Biochemist: The target is a phage tail assembly protein from Burkholderiales.

Target sequence: MTKATFPTTEVGRLVYGIEHDGQMHFDFEVRLPTVADNIAALEEVGSSSGMRVTTAMLVSSIVRLGAIPQEQITYEFLATGLVDEDFDVLTAAQDRLKKKRKDWSESLSTTGAPSSSSDATDTPNPASAA

Starting minibinder: DYYNSLYDLYTMVRRLARKARDAGKDDIANEFYSLLQMLNNAGGDQEIYRIIYERAMELKKLL

Folding the sequences together gives this model.
Amino acid sequence: MTKATFPTTEVGRLVYGIEHDGQMHFDFEVRLPTVADNIAALEEVGSSSGMRVTTAMLVSSIVRLGAIPQEQITYEFLATGLVDEDFDVLTAAQDRLKKKRKDWSESLSTTGAPSSSSDATDTPNPASAA
Amino acid sequence: DYYNSLYDLYTMVRRLARKARDAGKDDIANEFYSLLQMLNNAGGDQEIYRIIYERAMELKKLL
């Protein structure tokens, strides 16, 4: 471990892509969802469907999707336009990021160097620890 | 790995279900779909999440 910083995003490319204003978009960048994303998702779509909640949380965690303006990357846009397999492509990228972040946190733990910003009381998801 | 959030567990089990379906292992895929249903109704109960995670890992070995 040479630096205190850790990866906060992961990039990838959709298999089928998503259409916006007549153009197909494939490239993306995602972060890990946070507790705030969870709360906002529950307020937006309710608690009755894990699929709706997870979709809302995924949408909130998209840092970039092609050239699509951030304010137009909404729950309804993804729910209606994203091919089902591409949902899993996005979450697979988050899974890769989660492993990198966990490895980084565990390395820090084994060195005995307490971070003032990390208590490691929950999952090793850095977005959740915000 | 122990999961204690709906998001992490739901998205993981969903990807495993797709992998099982793509491999033609429909009975295993249906087991994962059953776990997704349990997870929808778990209401944040961490013991239920642990049970789901452990069963998902057992089923994963069959893929």
């Amino acid at each position: 471990m040479t630096k205190a910083t850790f990866p906060t995003t992961e990039v990838g490319r959709l298999v089928y892509g998503i259409e916006h204003d007549g153009q197909m978009h494939f490239d993306f960048e995602v972060r890990l969802p946070t507790v705030a994303d969870n709360i906002a998702a529950l307020e937006e779509v309710g608690s009755s469907s894990g699929m709706r909640v997870t979709t809302a949380m995924l949408v909130s965690s998209i840092v970039r999707l092609g050239a699509i303006p951030q304010e137009q990357i909404t729950y309804e846009f993804l729910a209606t336009g994203l091919v089902d397999e591409d949902f899993d492509v996005l979450t697979a990228a988050q899974d890769r990021l989660k492993k990198k972040r966990k490895d980084w946190s565990e390395s820090l733990s084994t060195t005995g160097a307490p971070s003032s910003s990390s208590d490691a009381t929950d999952t090793p998801n850095p977005a959740s620890a915000a | 790995d122990y999961y204690n959030s709906l998001y992490d567990l739901y998205t993981m089990v969903r990807r495993l279900a797709r992998k099982a379906r793509d491999a033609g292992k429909d009975d295993i895929a249906n087991e994962f779909y059953s776990l997704l249903q349990m997870l929808n109704n778990a209401g944040g109960d961490q013991e239920i999440y642990r049970i789901i995670y452990e069963r998902a890992m057992e089923l994963k070995k069959l893929l």

Structural biologist: All structures and binding effects here are computed, and none has been tested experimentally.

Biochemist: What does Tyr7Arg/Arg14Lys/Arg15Met do to the binder?

Structural biologist: Predicted affinity decreases sharply, and no reliable binding pose emerges. In the starting binder's first helix, Tyr7 lies against target Pro33, Thr54, Met57 and Leu58 and hydrogen-bonds to Gln94. Arg14 forms salt bridges with target Asp84 and Asp88, and Arg15 with Asp95. Putting charge into a largely nonpolar patch while disturbing those pairings could explain the loss, but the effects can't be separated.

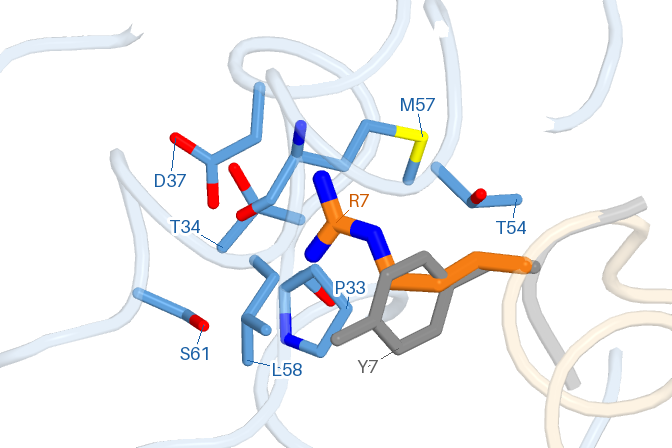
Tyr7Arg is overlaid on the starting pose near target Pro33, Met57 and Leu58, with the old side chain gray, the new one orange and target residues blue. Each close-up shows one of several predicted models, with close polar atoms joined by dashes; the text goes by what most predictions agree on, which may be fewer bonds.

Biochemist: What about Arg14Tyr alone?

Structural biologist: It decreases predicted affinity. Besides its salt bridges, Arg14 touches target Met51 and Phe87 and hydrogen-bonds to the Asp84 backbone. Tyrosine offers bulk without positive charge, which may be the problem, though its placement is uncertain.

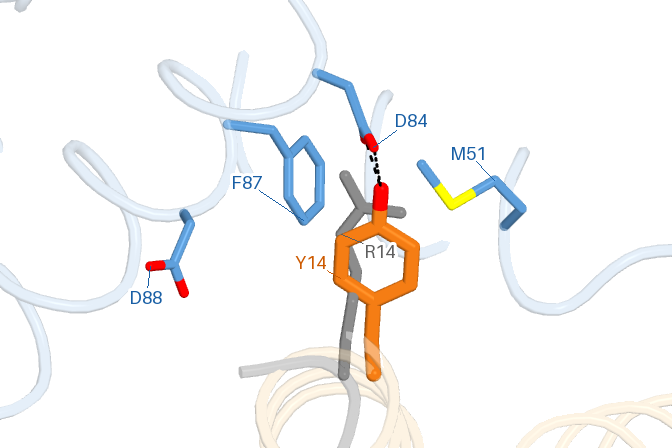
Arg14Tyr is shown with target Met51, Asp84, Phe87 and Asp88.

Biochemist: And Arg14Val?

Structural biologist: The decrease in predicted affinity is large. There is no dependable pose, but valine lacks both arginine's charge and its reach, so it probably sacrifices packing as well as salt bridges.

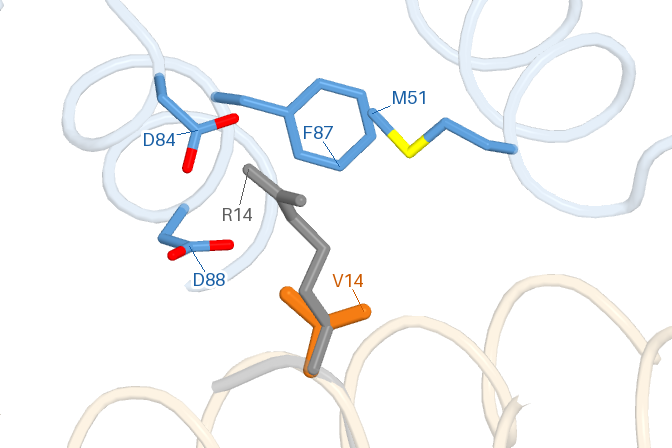
Arg14Val is laid onto the starting pose beside target Met51, Asp84, Phe87 and Asp88.

Biochemist: How does Leu6Phe fare?

Structural biologist: Predicted affinity increases greatly, making this mutant the incumbent. In the first helix, Leu6 touches target Gly50 and Val53, whereas Phe6 meets Gly50 and Thr54. A flat ring may better cover the surface that glycine leaves open. Binder Arg15 also gains packing against target Thr91.

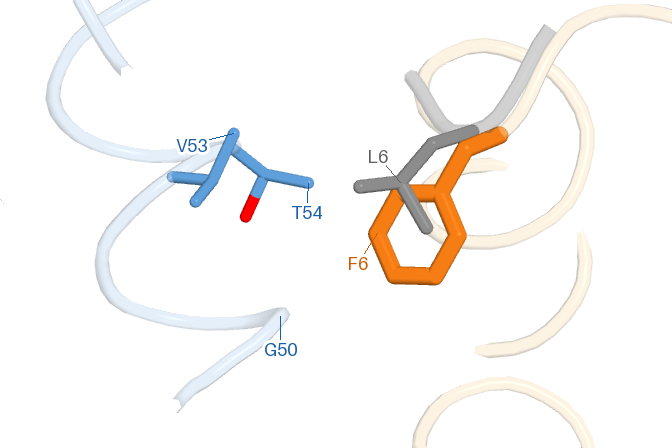
Leu6Phe appears with target Gly50, Val53 and Thr54.

Biochemist: With Phe6 carried forward, what does Arg15Ile do?

Structural biologist: Predicted affinity falls steeply, leaving no trustworthy pose. Arg15 runs along target Asp88, Thr91 and Ala92, hydrogen-bonds to Thr91's side chain and backbone, and pairs with Asp95. Isoleucine can make none of those polar interactions, a likely reason for the drop.

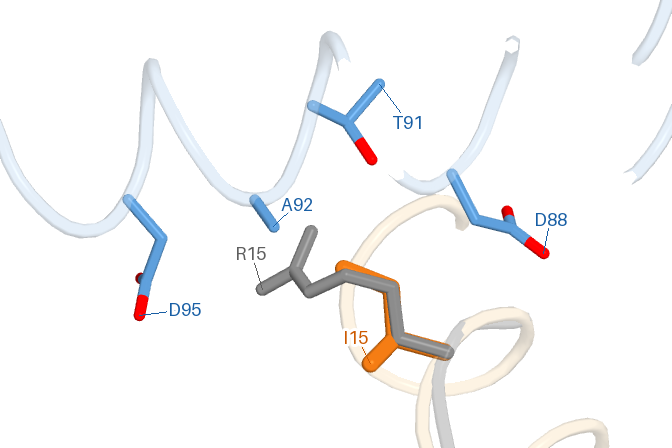
Arg15Ile is overlaid on the earlier pose near target Asp88, Thr91, Ala92 and Asp95.

Biochemist: And Arg14Gly/Arg15Thr?

Structural biologist: That pair strongly decreases predicted affinity, and the binding mode is unresolved. Neither replacement can form the arginines' salt bridges to the target's aspartates, and glycine may also loosen the helix.

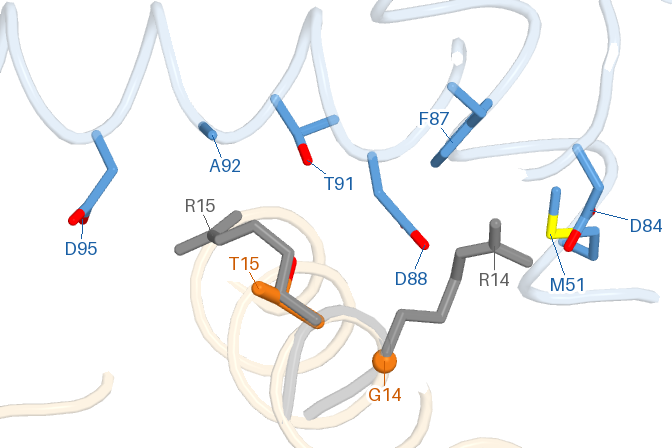
Arg14Gly/Arg15Thr is placed on the earlier pose by target Asp84, Asp88 and Asp95.

Biochemist: What happens with Tyr10Phe/Asn40Asp?

Structural biologist: Predicted affinity increases, and both substitutions join the incumbent. Either ring at position 10 in the first helix rests on target Gly50, Met51 and Thr54. In the second helix, Asp40 hydrogen-bonds to the target's Gly50 backbone, as Asn40 does. These unchanged contacts don't explain the gain, and neither substitution can take sole credit.

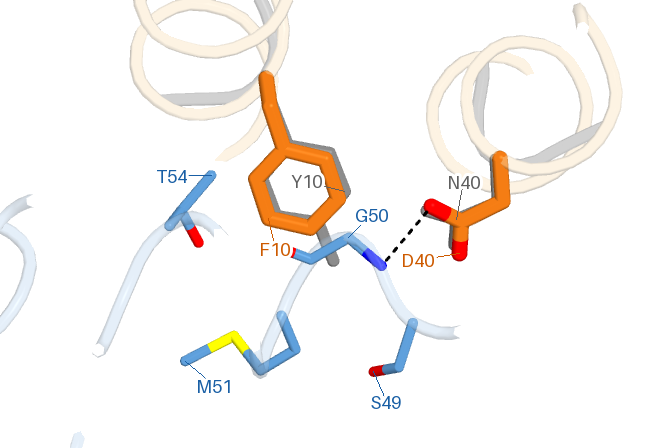
Tyr10Phe/Asn40Asp is shown with target Ser49, Gly50, Met51 and Thr54.

Biochemist: How about Tyr2Ile/Tyr3Asp/Phe10Ser?

Structural biologist: A large decrease in predicted affinity follows, without a convincing pose. In the incumbent's opening loop, Tyr2 touches target Lys98 and Tyr3 hydrogen-bonds to target Asp95. An aspartate might repel Asp95, while serine removes the ring covering target Gly50, Met51 and Thr54. Any of the three could contribute.

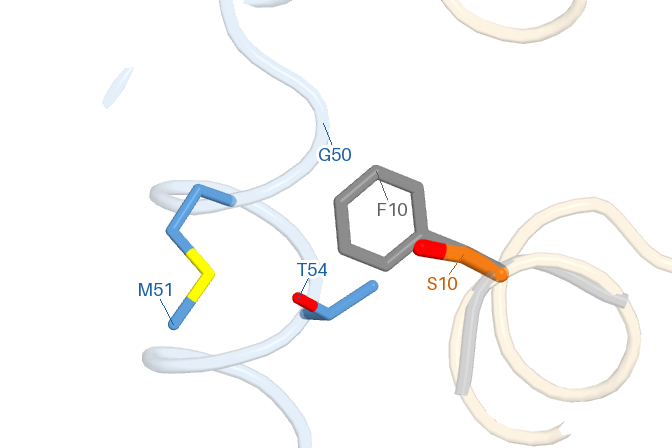
Phe10Ser is overlaid on the earlier pose beside target Gly50, Met51 and Thr54.

Biochemist: What does Phe10Val do by itself?

Structural biologist: It decreases predicted affinity sharply. Valine keeps contact with target Thr54 but loses Gly50 and Met51. The binder shifts, separating its Phe6 from target Thr54 and breaking Arg15's hydrogen bonds to target Thr91. The ring seems to help seat the whole helix.

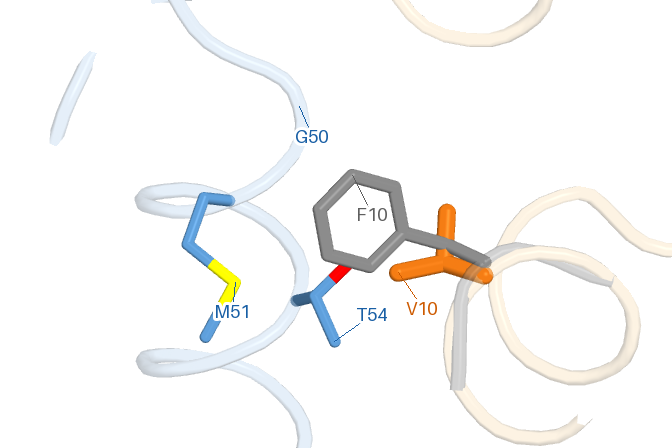
Phe10Val appears with target Gly50, Met51 and Thr54.

Biochemist: And Phe10Tyr/Tyr33Asn/Ile51Arg?

Structural biologist: This mutant increases predicted affinity and becomes the incumbent. The restored Tyr10 covers the same target residues as phenylalanine. Binder positions 33 and 51, in the second and third helices, make no persistent target contact before or after. The contacts leave the improvement unexplained, so it doesn't establish which ring is preferable.

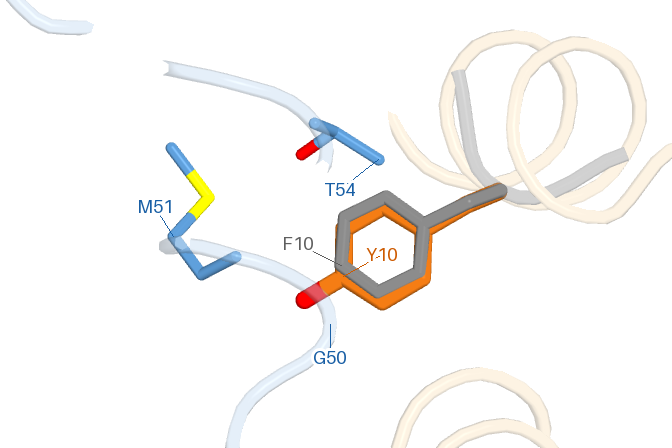
Phe10Tyr is shown beside target Gly50, Met51 and Thr54.

Biochemist: What comes of Phe6Arg/Tyr7Thr/Asp40Tyr?

Structural biologist: Predicted affinity drops substantially, and the binder can't be placed reliably. Two rings that meet target Thr54 and its surroundings disappear, and Asp40's hydrogen bond to target Gly50 is at risk. Lost packing is plausible, but no single cause is isolated.

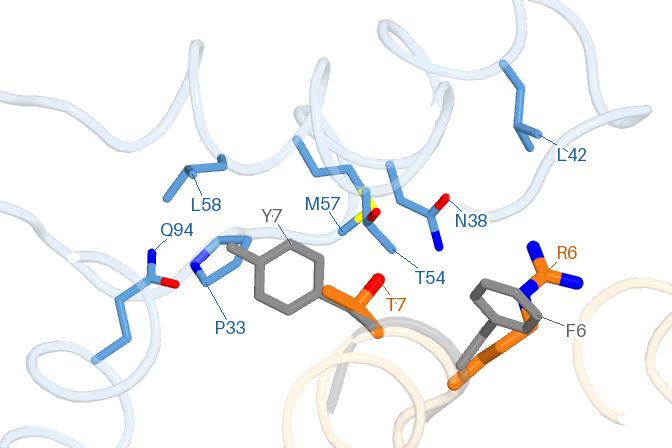
Phe6Arg/Tyr7Thr is laid onto the earlier pose near target Pro33, Thr54, Met57 and Leu58.

Biochemist: And Phe6Thr/Arg15Thr?

Structural biologist: Here predicted affinity decreases greatly, with no settled pose. Threonine is probably too short to replace either Phe6 against target Gly50 and Thr54 or Arg15 along target Thr91 and Asp95, and it has no charge.

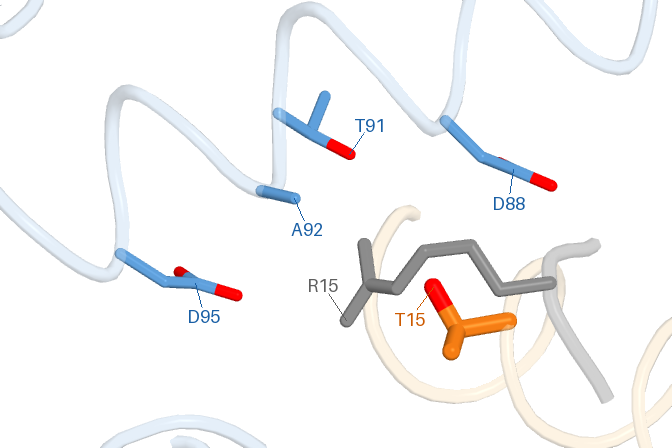
Arg15Thr appears with target Asp88, Thr91, Ala92 and Asp95.

Biochemist: What about Asp8Tyr?

Structural biologist: Predicted affinity is essentially unchanged, so the incumbent keeps Asp8. This first-helix position trades a salt bridge with target Lys98 for packing against the same lysine, perhaps an even exchange.

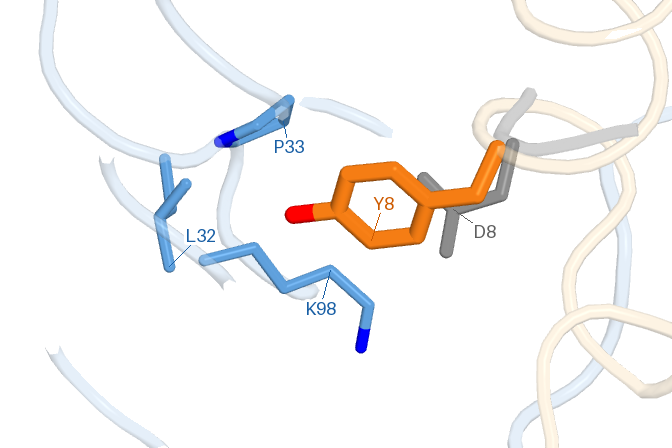
Asp8Tyr is shown with target Leu32, Pro33 and Lys98.

Biochemist: How does Thr11Asn/Arg15Ile compare?

Structural biologist: It brings a steep decrease in predicted affinity. Asn11 preserves Thr11's contact with target Thr91, but Ile15 reaches only target Asp88, losing arginine's hydrogen bonds and salt bridge. Binder Tyr2 also loses a hydrogen bond to target Asp95, and Arg18 its packing against target Asp88. Given its earlier effect alone, Arg15Ile is the likelier cause.

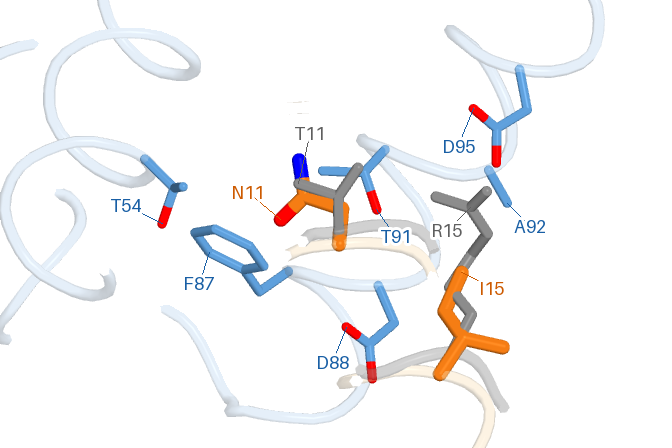
Thr11Asn/Arg15Ile appears near target Asp88, Thr91, Ala92 and Asp95.

Biochemist: And Phe6Val?

Structural biologist: Predicted affinity decreases by a wide margin. Valine makes no lasting target contact, and binder Tyr2 loses its hydrogen bond to target Asp95. Leucine and phenylalanine both reach target Gly50, suggesting that size matters here along with hydrophobicity.

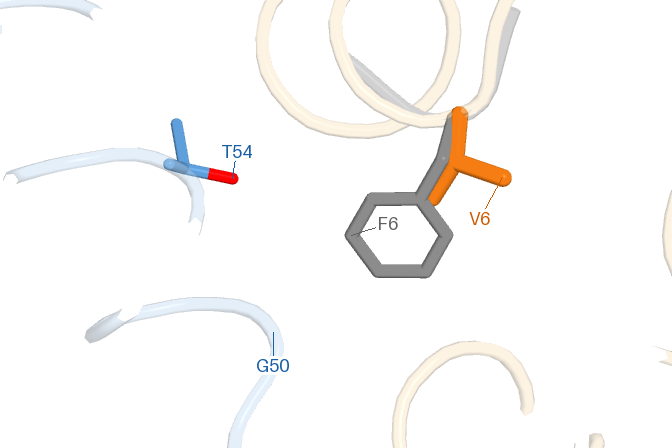
Phe6Val is shown beside target Gly50 and Thr54.

Biochemist: What does Arg14Glu/Arg15Pro/Arg18Tyr do?

Structural biologist: It greatly decreases predicted affinity and yields no credible pose. The incumbent's Arg18 touches target Glu85 and joins Arg14 in pairing with target Asp84 and Asp88. All three arginines are removed, glutamate probably repels this acidic surface, and proline may distort the helix.

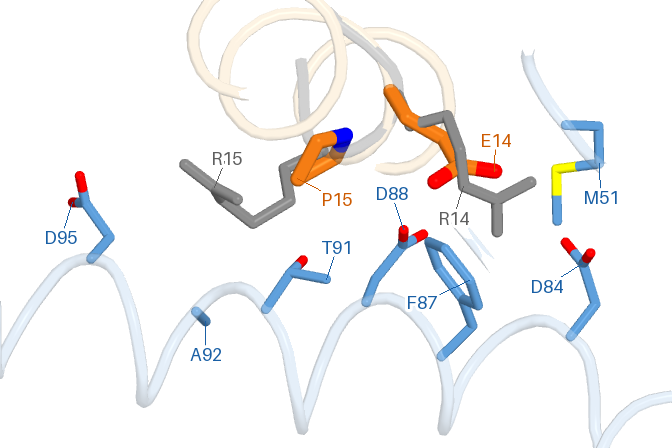
Arg14Glu/Arg15Pro is overlaid on the earlier pose near target Asp84, Asp88 and Asp95.

Biochemist: Which design ranks highest overall?

Structural biologist: The one carrying Leu6Phe/Tyr33Asn/Asn40Asp/Ile51Arg, with a confidently modeled interface and far higher predicted affinity than the start.

Its sequence is: DYYNSFYDLYTMVRRLARKARDAGKDDIANEFNSLLQMLDNAGGDQEIYRRIYERAMELKKLL

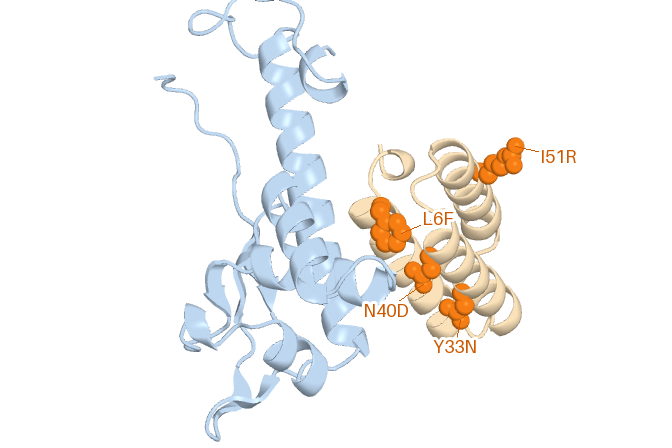
The final complex shows the target in pale blue and the binder in pale orange, with orange spheres for side chains differing from the start.

Biochemist: What does this target want from a binder?

Structural biologist: The predictions favor a helix combining aromatic rings with arginines. Binder Phe6 and either tyrosine or phenylalanine at position 10 cover the target around Gly50 and Thr54. Tyr7 occupies the neighboring nonpolar patch, though its contribution is never isolated. Arg14 and Arg15 supply reach and positive charge for target Asp84, Asp88 and Asp95, apparently helped by Arg18.

Binder position 8 tolerates aspartate or tyrosine, and either asparagine or aspartate at position 40 can hydrogen-bond to the target backbone. The predictions argue against small side chains at binder positions 6 and 10, and against uncharged replacements at 14 and 15, where acidic or helix-breaking residues are probably best avoided too.